A tryptophan near the end of the chain stands out at this site on a MarR family protein from Parasphingorhabdus, a largely helical surface where aromatic and aliphatic side chains are interspersed with charged ones. All structures and binding changes described here came from calculation, and none was measured at the bench.

The target sequence was: MGDLIIMTKRNDKEAASLARFARMLISDRRKREELFPPLLFSDPAWDMLLDLFAAEAEGKKISITSLSIASAAPQSTAQRWIDTLVEKKLIRREPDPVDKRRIYVRLSNSGYQNMRDYLGELTQQWHGYAAQSPGQNS

The starting design, a 92-residue minibinder, was: MSLREVFKILGTLQDNLIAVAHPENTEKSEDFQRAMSNIMEFLKKVLKEGDRVDADEVISFLEKLKGSVKNENLKRAIQMAIDRVKEVKAAE

Predicted complex (target, then binder):
């Protein structure tokens, strides 16, 4: 019974659009890392969150191993970030019911909602900037 | 200005250009594609210049980039990057 009333939809049209945006960000970050020193762009926790957000809308399950690769960080560093994100309740582990050696990772309800809100705000800030440009905000 | 500062500002600009070009607001235009490519070419150029980059060179590049796009949201995103470079220059 749980929290069915408070579920955030993760597969609607807006979620699919934001997942595609997340994939564009991931793709561009990979291109930069191919051409330039990784220290300038490495953000393992953020890269993990983007990958998990996009995977959710695509119906994909992400293993701990796949998430470590997505972080573009050494495996030990990636494991520490995964532990931290679980401790902060942004992601959660799910054992594979068929192969118990395999552990999947997913965004928690709060982690998903935070990512959805942030990515939505990022894309929406450009709506309505048509005829007037008031200069920069500081 | 430092090479790291240039990469952070132009990386943020690329993220904002992608947000402008997101499917609902997409500029499937040559302007978006050219702007992204020009930023990458500029970063390759300044990587060869060592750990310091002339802020006026970055501003000059961004002003030219801004003039090369028609979409007002692309122009606004580029202007935000220009303003950020000017802030860094003034703090030095």
């Amino acid at each position: 019974m749980g929290d069915l009333i408070i579920m955030t939809k993760r597969n609607d049209k807006e979620a699919a659009s934001l997942a595609r945006f997340a994939r564009m960000l991931i793709s561009d970050r990979r291109k930069r890392e191919e051409l330039f020193p990784p220290l300038l762009f490495s953000d393992p926790a953020w890269d993990m969150l983007l990958d998990l957000f996009a995977a959710e809308a695509e119906g994909k399950k992400i293993s701990i191993t796949s998430l470590s690769i997505a972080s573009a960080a050494p495996q030990s560093t990636a494991q520490r970030w995964i532990d931290t994100l679980v401790e902060k309740k942004l992601i959660r582990r799910e054992p594979d019911p068929v192969d118990k050696r395999r552990i999947y990772v997913r965004l928690s309800n709060s982690g998903y909602q935070n990512m959805r809100d942030y990515l939505g705000e990022l894309t929406q800030q450009w709506h309505g900037y048509a005829a007037q440009s008031p200069g920069q905000n500081s | 200005m430092s090479l790291r500062e240039v990469f952070k500002i132009l990386g943020t600009l690329q993220d904002n250009l992608i947000a402008v070009a997101h499917p609902e607001n997409t500029e499937k235009s040559e302007d978006f594609q050219r702007a992204m490519s020009n930023i990458m070419e500029f970063l390759k150029k300044v990587l060869k210049e060592g750990d310091r980059v002339d802020a006026d060179e970055v501003i000059s590049f961004l002003e030219k980039l801004k003039g090369s796009v028609k979409n007002e949201n692309l122009k606004r995103a580029i202007q935000m990057a220009i303003d950020r470079v000017k802030e860094v220059k003034a703090a030095e």

The binder's first helix ran across the target's Phe21, Leu25 and Arg32, its second covered target Phe36, and its first and fourth met at that tryptophan, Trp126. Each design mutated the baseline, meaning the best binder so far.

The first design combined Asp15 to Asn in helix 1 with Arg76 to Ser in helix 4, and predicted binding was greatly reduced. Asp15 had formed a salt bridge with target Arg32, while Arg76 had rested on target Trp126 and Tyr129. No reliable complex emerged, and either the lost charge or the shorter side chain could have been responsible.

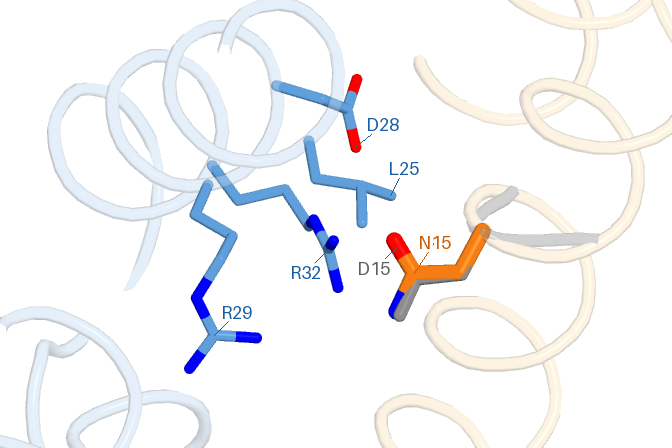
Asp15 to Asn overlaid on the earlier pose near target Asp28 and Arg32, with the old side chain gray, the new one orange and target residues blue. Only one of the repeated predictions is pictured each time, with dashes for its possible hydrogen bonds; the text goes by what most predictions agree on, which may be fewer bonds.

Gly11 to Asp, in helix 1, was strongly disfavored by the calculation. The glycine had only grazed target Arg32, and the mutant could not be placed with confidence. An acid might seem a natural partner for arginine, but there may have been no room for it.

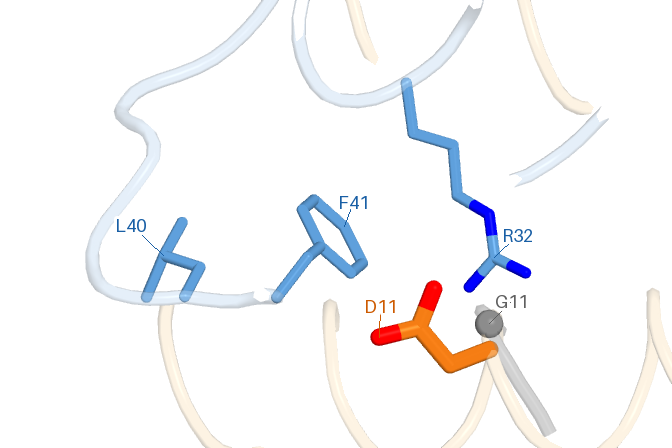
Gly11 to Asp overlaid on the earlier pose, with target Arg32, Leu40 and Phe41.

Met40 to Ile, in helix 2, gave a better predicted binder and became the baseline. Methionine had touched the target's Arg32, Leu35 and Phe36, whereas isoleucine kept only the hydrophobic pair. A compact, less flexible side chain may have suited that patch better.

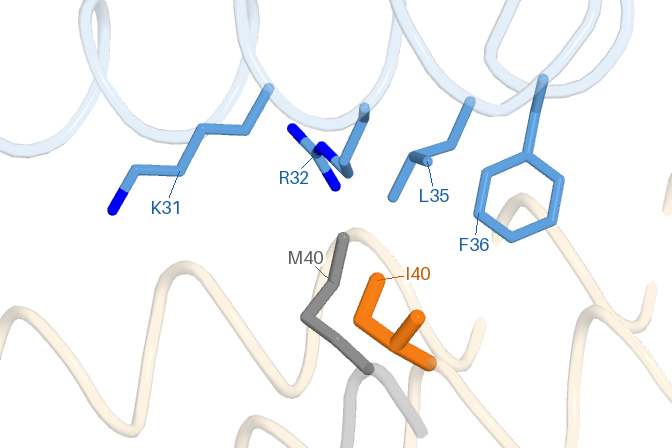
Met40 to Ile beside target Arg32, Leu35 and Phe36.

With Asn16 to Gln, in helix 1, predicted binding was reduced. The longer amide stayed on target Trp126 and added a hydrogen bond to target Gln125. However, binder Ala19 lost its backbone hydrogen bond to target His127, and binder His22 lost its packing against target Arg20 and Met24, which perhaps outweighed the gain.

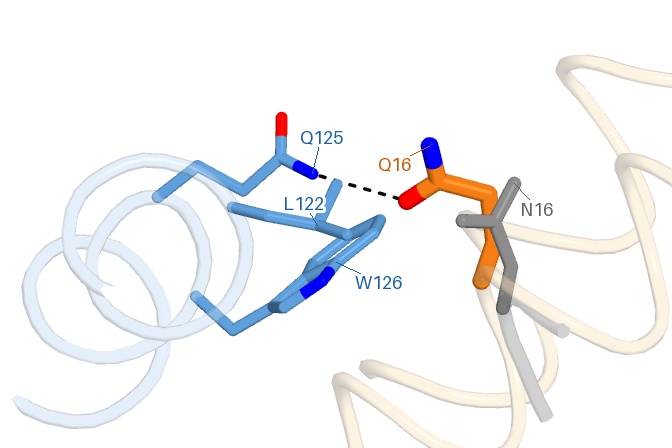
Asn16 to Gln beside target Gln125 and Trp126.

Gly11 to Asp, tried on the Ile40 baseline, made a much poorer predicted binder. Here the glycine had formed a backbone hydrogen bond with target Arg32, an approach that a side chain could plausibly obstruct. The mutant had no dependable pose.

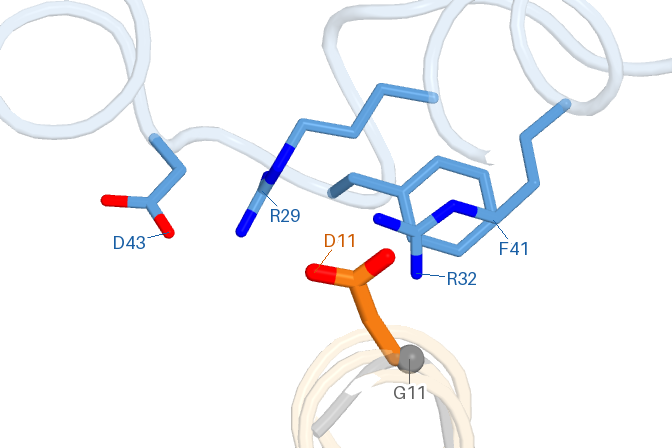
Gly11 to Asp overlaid on the earlier pose, with target Arg29, Arg32 and Asp43.

Glu27 to Arg, in the loop after helix 1, left predicted binding essentially unchanged, and was not kept. Arginine lay against target Met24, which glutamate had only brushed, while binder Ala19 lost its backbone bond to target His127. Charge seemed to matter little here.

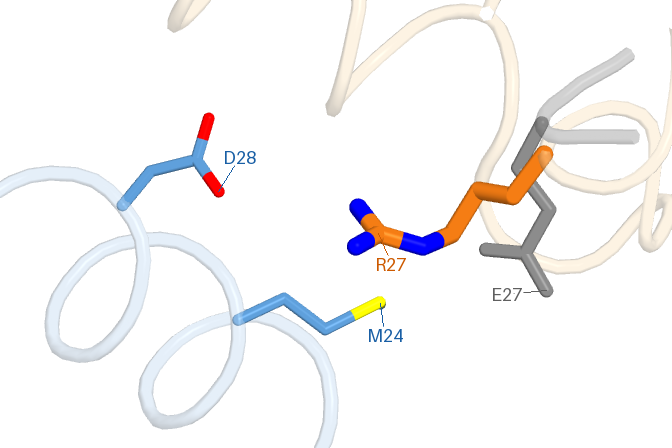
Glu27 to Arg beside target Met24 and Asp28.

Pairing Gly11 to Asp with Lys44 to Leu, in helix 2, reduced predicted binding sharply. The glycine had bonded to target Arg32 and the lysine had lain against target Phe36, but the mutant gave no trustworthy complex. Since Asp11 alone had done as much, little could be learned about the leucine.

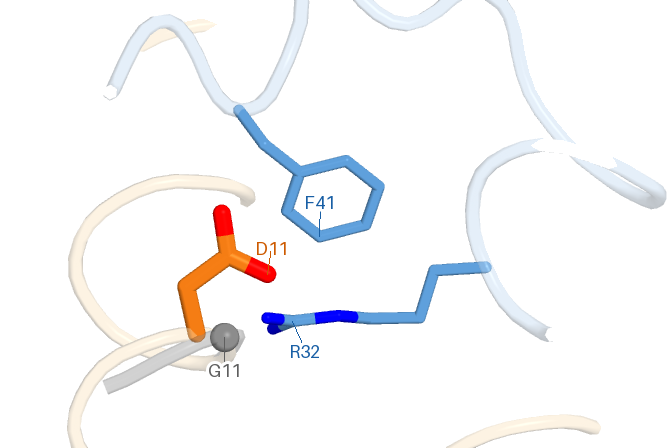
Gly11 to Asp overlaid on the earlier pose, with target Arg32 and Phe41.

The calculation strongly disfavored Glu27 to Asp. No confident placement was found, although the glutamate had scarcely reached target Met24 and the charge was preserved. The contacts did not explain this result.

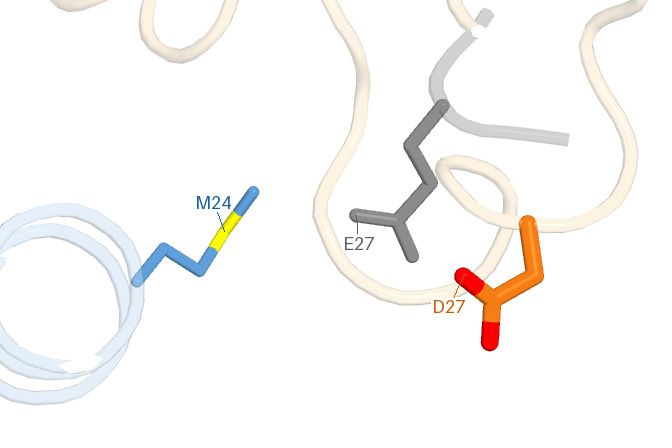
Glu27 to Asp overlaid on the earlier pose beside target Met24.

Gln14 to Leu and His22 to Phe, both in helix 1, improved predicted binding and were carried forward. Leucine settled against target Arg32, which glutamine had hardly touched. Phenylalanine gave up histidine's hydrogen bonds to target Ser17 and His127, but packed among the target's Ser17, Arg20, Phe21, Met24 and Thr123. Nonpolar packing may have repaid the lost bonds, though neither mutation was tested alone.

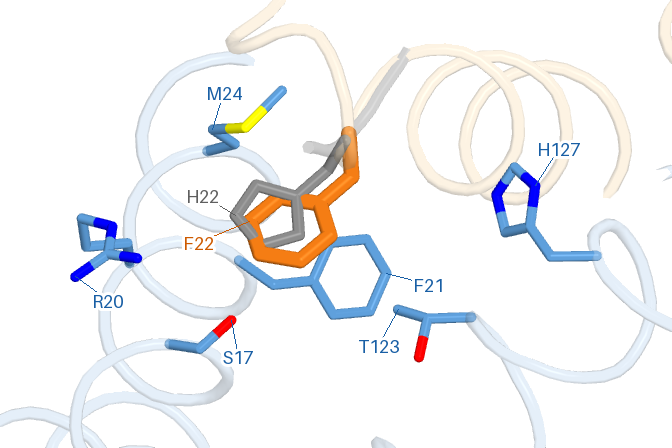
His22 to Phe among target Ser17, Arg20, Phe21, Met24 and Thr123.

The next design carried Pro23 to Val at the end of helix 1, plus Phe32 to Tyr, Met36 to His and Leu47 to Glu in helix 2. It was a better predicted binder and became the baseline. Valine extended proline's contact with target His127 to Thr123 and Trp126. Histidine hydrogen-bonded to target Asp28, which methionine had only skimmed, and binder Asp15 no longer sat close to that like charge. Binder position 32 made no lasting contact either way, and Glu47 gave up leucine's packing on target Phe36. The valine and histidine offered plausible explanations, but the credit could not be divided.

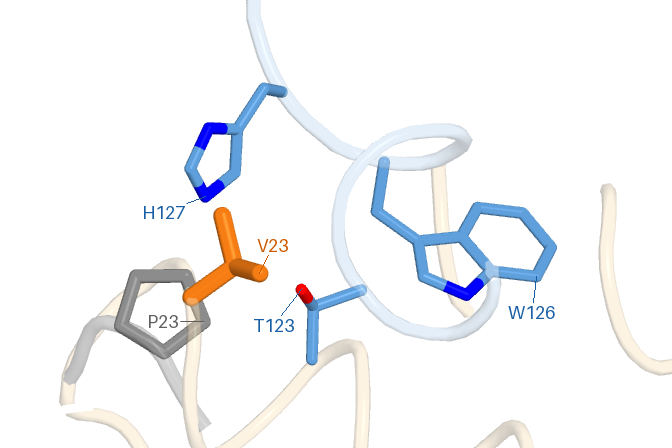
Pro23 to Val beside target Thr123, Trp126 and His127.

Asn73 to Tyr with Arg76 to Pro, both in helix 4, was disfavored by the calculation. Asparagine had packed against target Trp126 and hydrogen-bonded to its backbone, while tyrosine touched target Ala130 instead. Proline retained the contact with target Tyr129 but may have strained the helix. Binder Val23 also left Trp126, suggesting a looser hold on that ring.

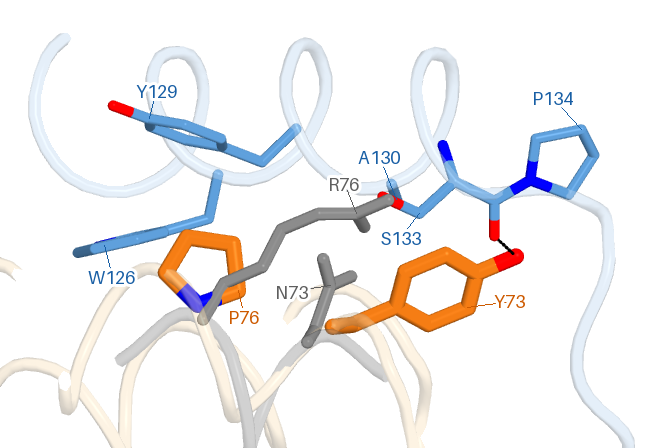
Asn73 to Tyr and Arg76 to Pro near target Trp126, Tyr129 and Ala130.

After Lys44 to Glu, predicted binding was about the same, and the baseline stood. Lysine had touched target Leu35 and Phe36, and glutamate kept Phe36. The aliphatic stem probably mattered more than the charge at its tip.

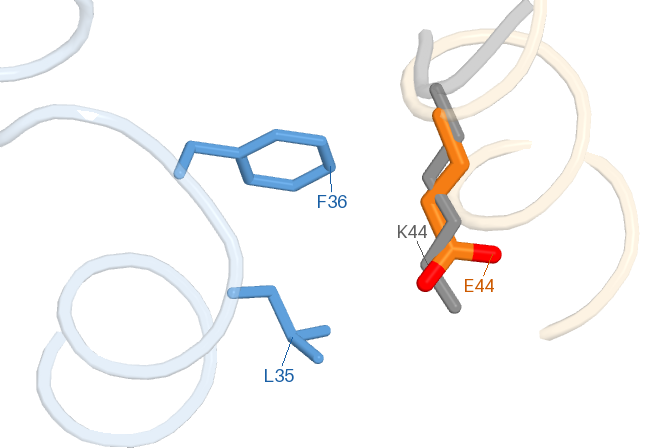
Lys44 to Glu beside target Leu35 and Phe36.

Glu27 to Asp, repeated on this later baseline, left predicted binding unchanged and was not adopted. Glutamate's packing on target Met24 dwindled to a glancing touch. The earlier large loss therefore seemed to reflect that particular background, or uncertainty in the prediction.

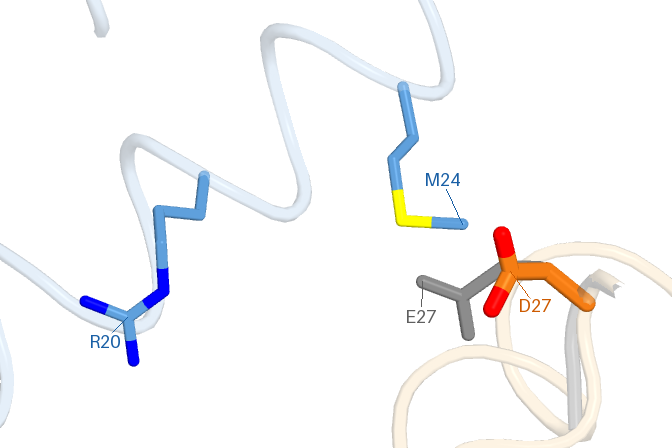
Glu27 to Asp beside target Arg20 and Met24.

Leu14 to Asp together with Asp15 to Trp produced a far poorer predicted binder. Position 14 exchanged packing on target Arg32 for a likely repulsion from target Asp28. Tryptophan kept the contact with target Leu25 and reached target Trp46, but forfeited the Arg32 salt bridge. Moving the acid back by one residue evidently did not preserve its role.

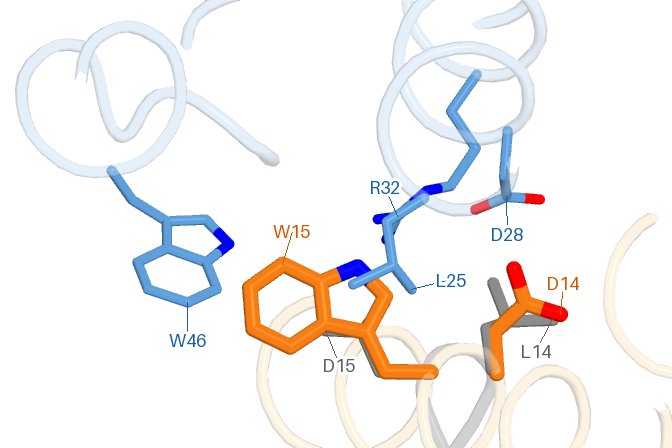
Leu14 to Asp and Asp15 to Trp near target Leu25, Asp28, Arg32 and Trp46.

Combining Leu3 to Phe, Asp15 to Asn, His36 to Phe and Ala77 to Met greatly reduced predicted binding. No credible complex was obtained. Leu3 had barely met target Leu40, but the other mutations removed the acid paired with target Arg32, removed the hydrogen-bond donor to target Asp28, and added bulk against target Trp126. Any of these might have contributed.

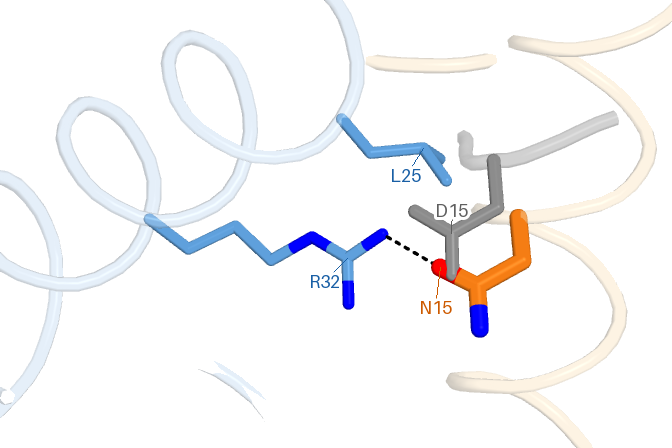
Asp15 to Asn beside target Leu25 and Arg32.

Ala19 to Leu with Val20 to Leu, in helix 1, was heavily disfavored by the calculation. Leu19 extended alanine's contact with target Phe21 to Leu122, Thr123 and Trp126, and Leu20 stayed on Trp126. Yet binder Asn16 came off that tryptophan and binder Asn73 lost its hydrogen bond to it. The extra bulk probably displaced neighbors that already fitted well.

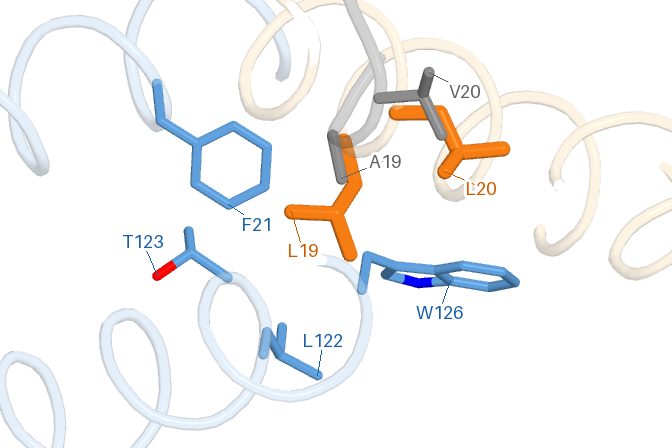
Ala19 to Leu and Val20 to Leu near target Phe21, Leu122, Thr123 and Trp126.

A design with Leu3 to Asn, Leu14 to Phe, Asn16 to Tyr and Phe22 to Val was a poorer predicted binder. Asn3 lost leucine's faint touch on target Leu40, while Phe14 remained against target Arg32. Tyr16 stayed on target Trp126 but lacked the hydrogen bond to target Gln125 that asparagine made in this baseline. Val22 reached only target Phe21 and Met24, abandoning Ser17, Arg20 and Thr123. The lost bond and underfilled pocket were likely causes, although neither was isolated.

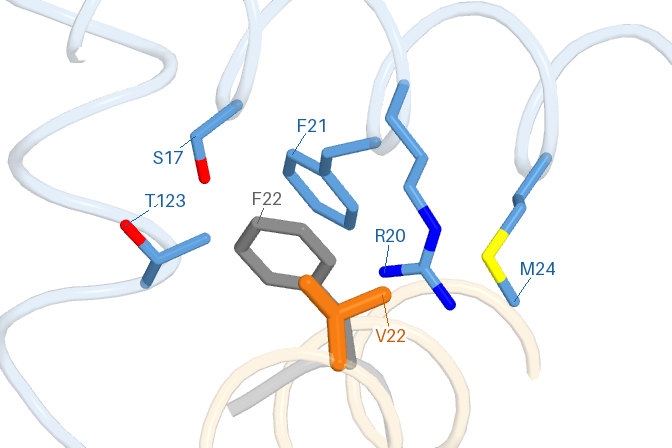
Phe22 to Val among target Ser17, Arg20, Phe21, Met24 and Thr123.

Leu3 to Phe alone, near the start of helix 1, made no real difference to predicted binding and was not retained. The ring packed against target Leu40, which leucine had barely reached, while binder Lys44 slipped off target Leu35. Added contact at this edge seemed to offer little.

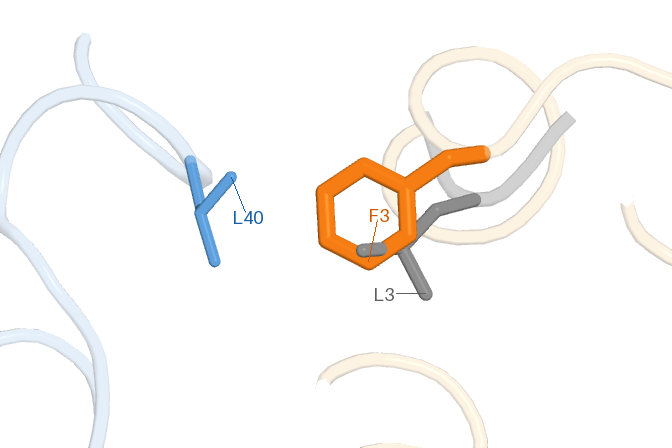
Leu3 to Phe beside target Leu40.

The best design overall carried Gln14 to Leu, His22 to Phe, Pro23 to Val, Phe32 to Tyr, Met36 to His, Met40 to Ile and Leu47 to Glu. It was a far better predicted binder than the start, with a confidently modelled interface.

Its sequence was: MSLREVFKILGTLLDNLIAVAFVENTEKSEDYQRAHSNIIEFLKKVEKEGDRVDADEVISFLEKLKGSVKNENLKRAIQMAIDRVKEVKAAE

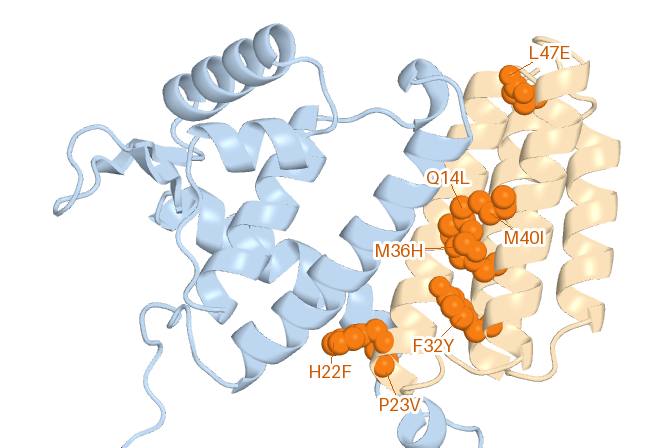
The final complex, with the target pale blue, the binder pale orange and side chains that differ from the start as orange spheres.

Taken together, the predictions favored hydrophobic coverage of three target patches. Around target Phe21 and Met24, the binder placed Ile18, a small Ala19 and an aromatic Phe22. Target Trp126 was enclosed by binder Val20, Val23, Ala77 and Met80, with the short amides Asn16 and Asn73 supplying hydrogen bonds. Target Phe36 was covered by binder Phe7, Ile40, Leu43 and the stem of Lys44.

At the target's charged Asp28 and Arg32, the favored binder had glycine at 11, a nonpolar residue at 14, an acid at 15 and a hydrogen-bond donor at 36, though only the glycine was tested in isolation. Binder positions 3, 27 and 44 were more tolerant, with some doubt over aspartate at 27. The predictions argued against aspartate at 11 and a larger residue at 16 and, on the evidence of combined mutations, against losing the acid at 15, shrinking 22, or crowding and reshaping the binder surface around target Trp126.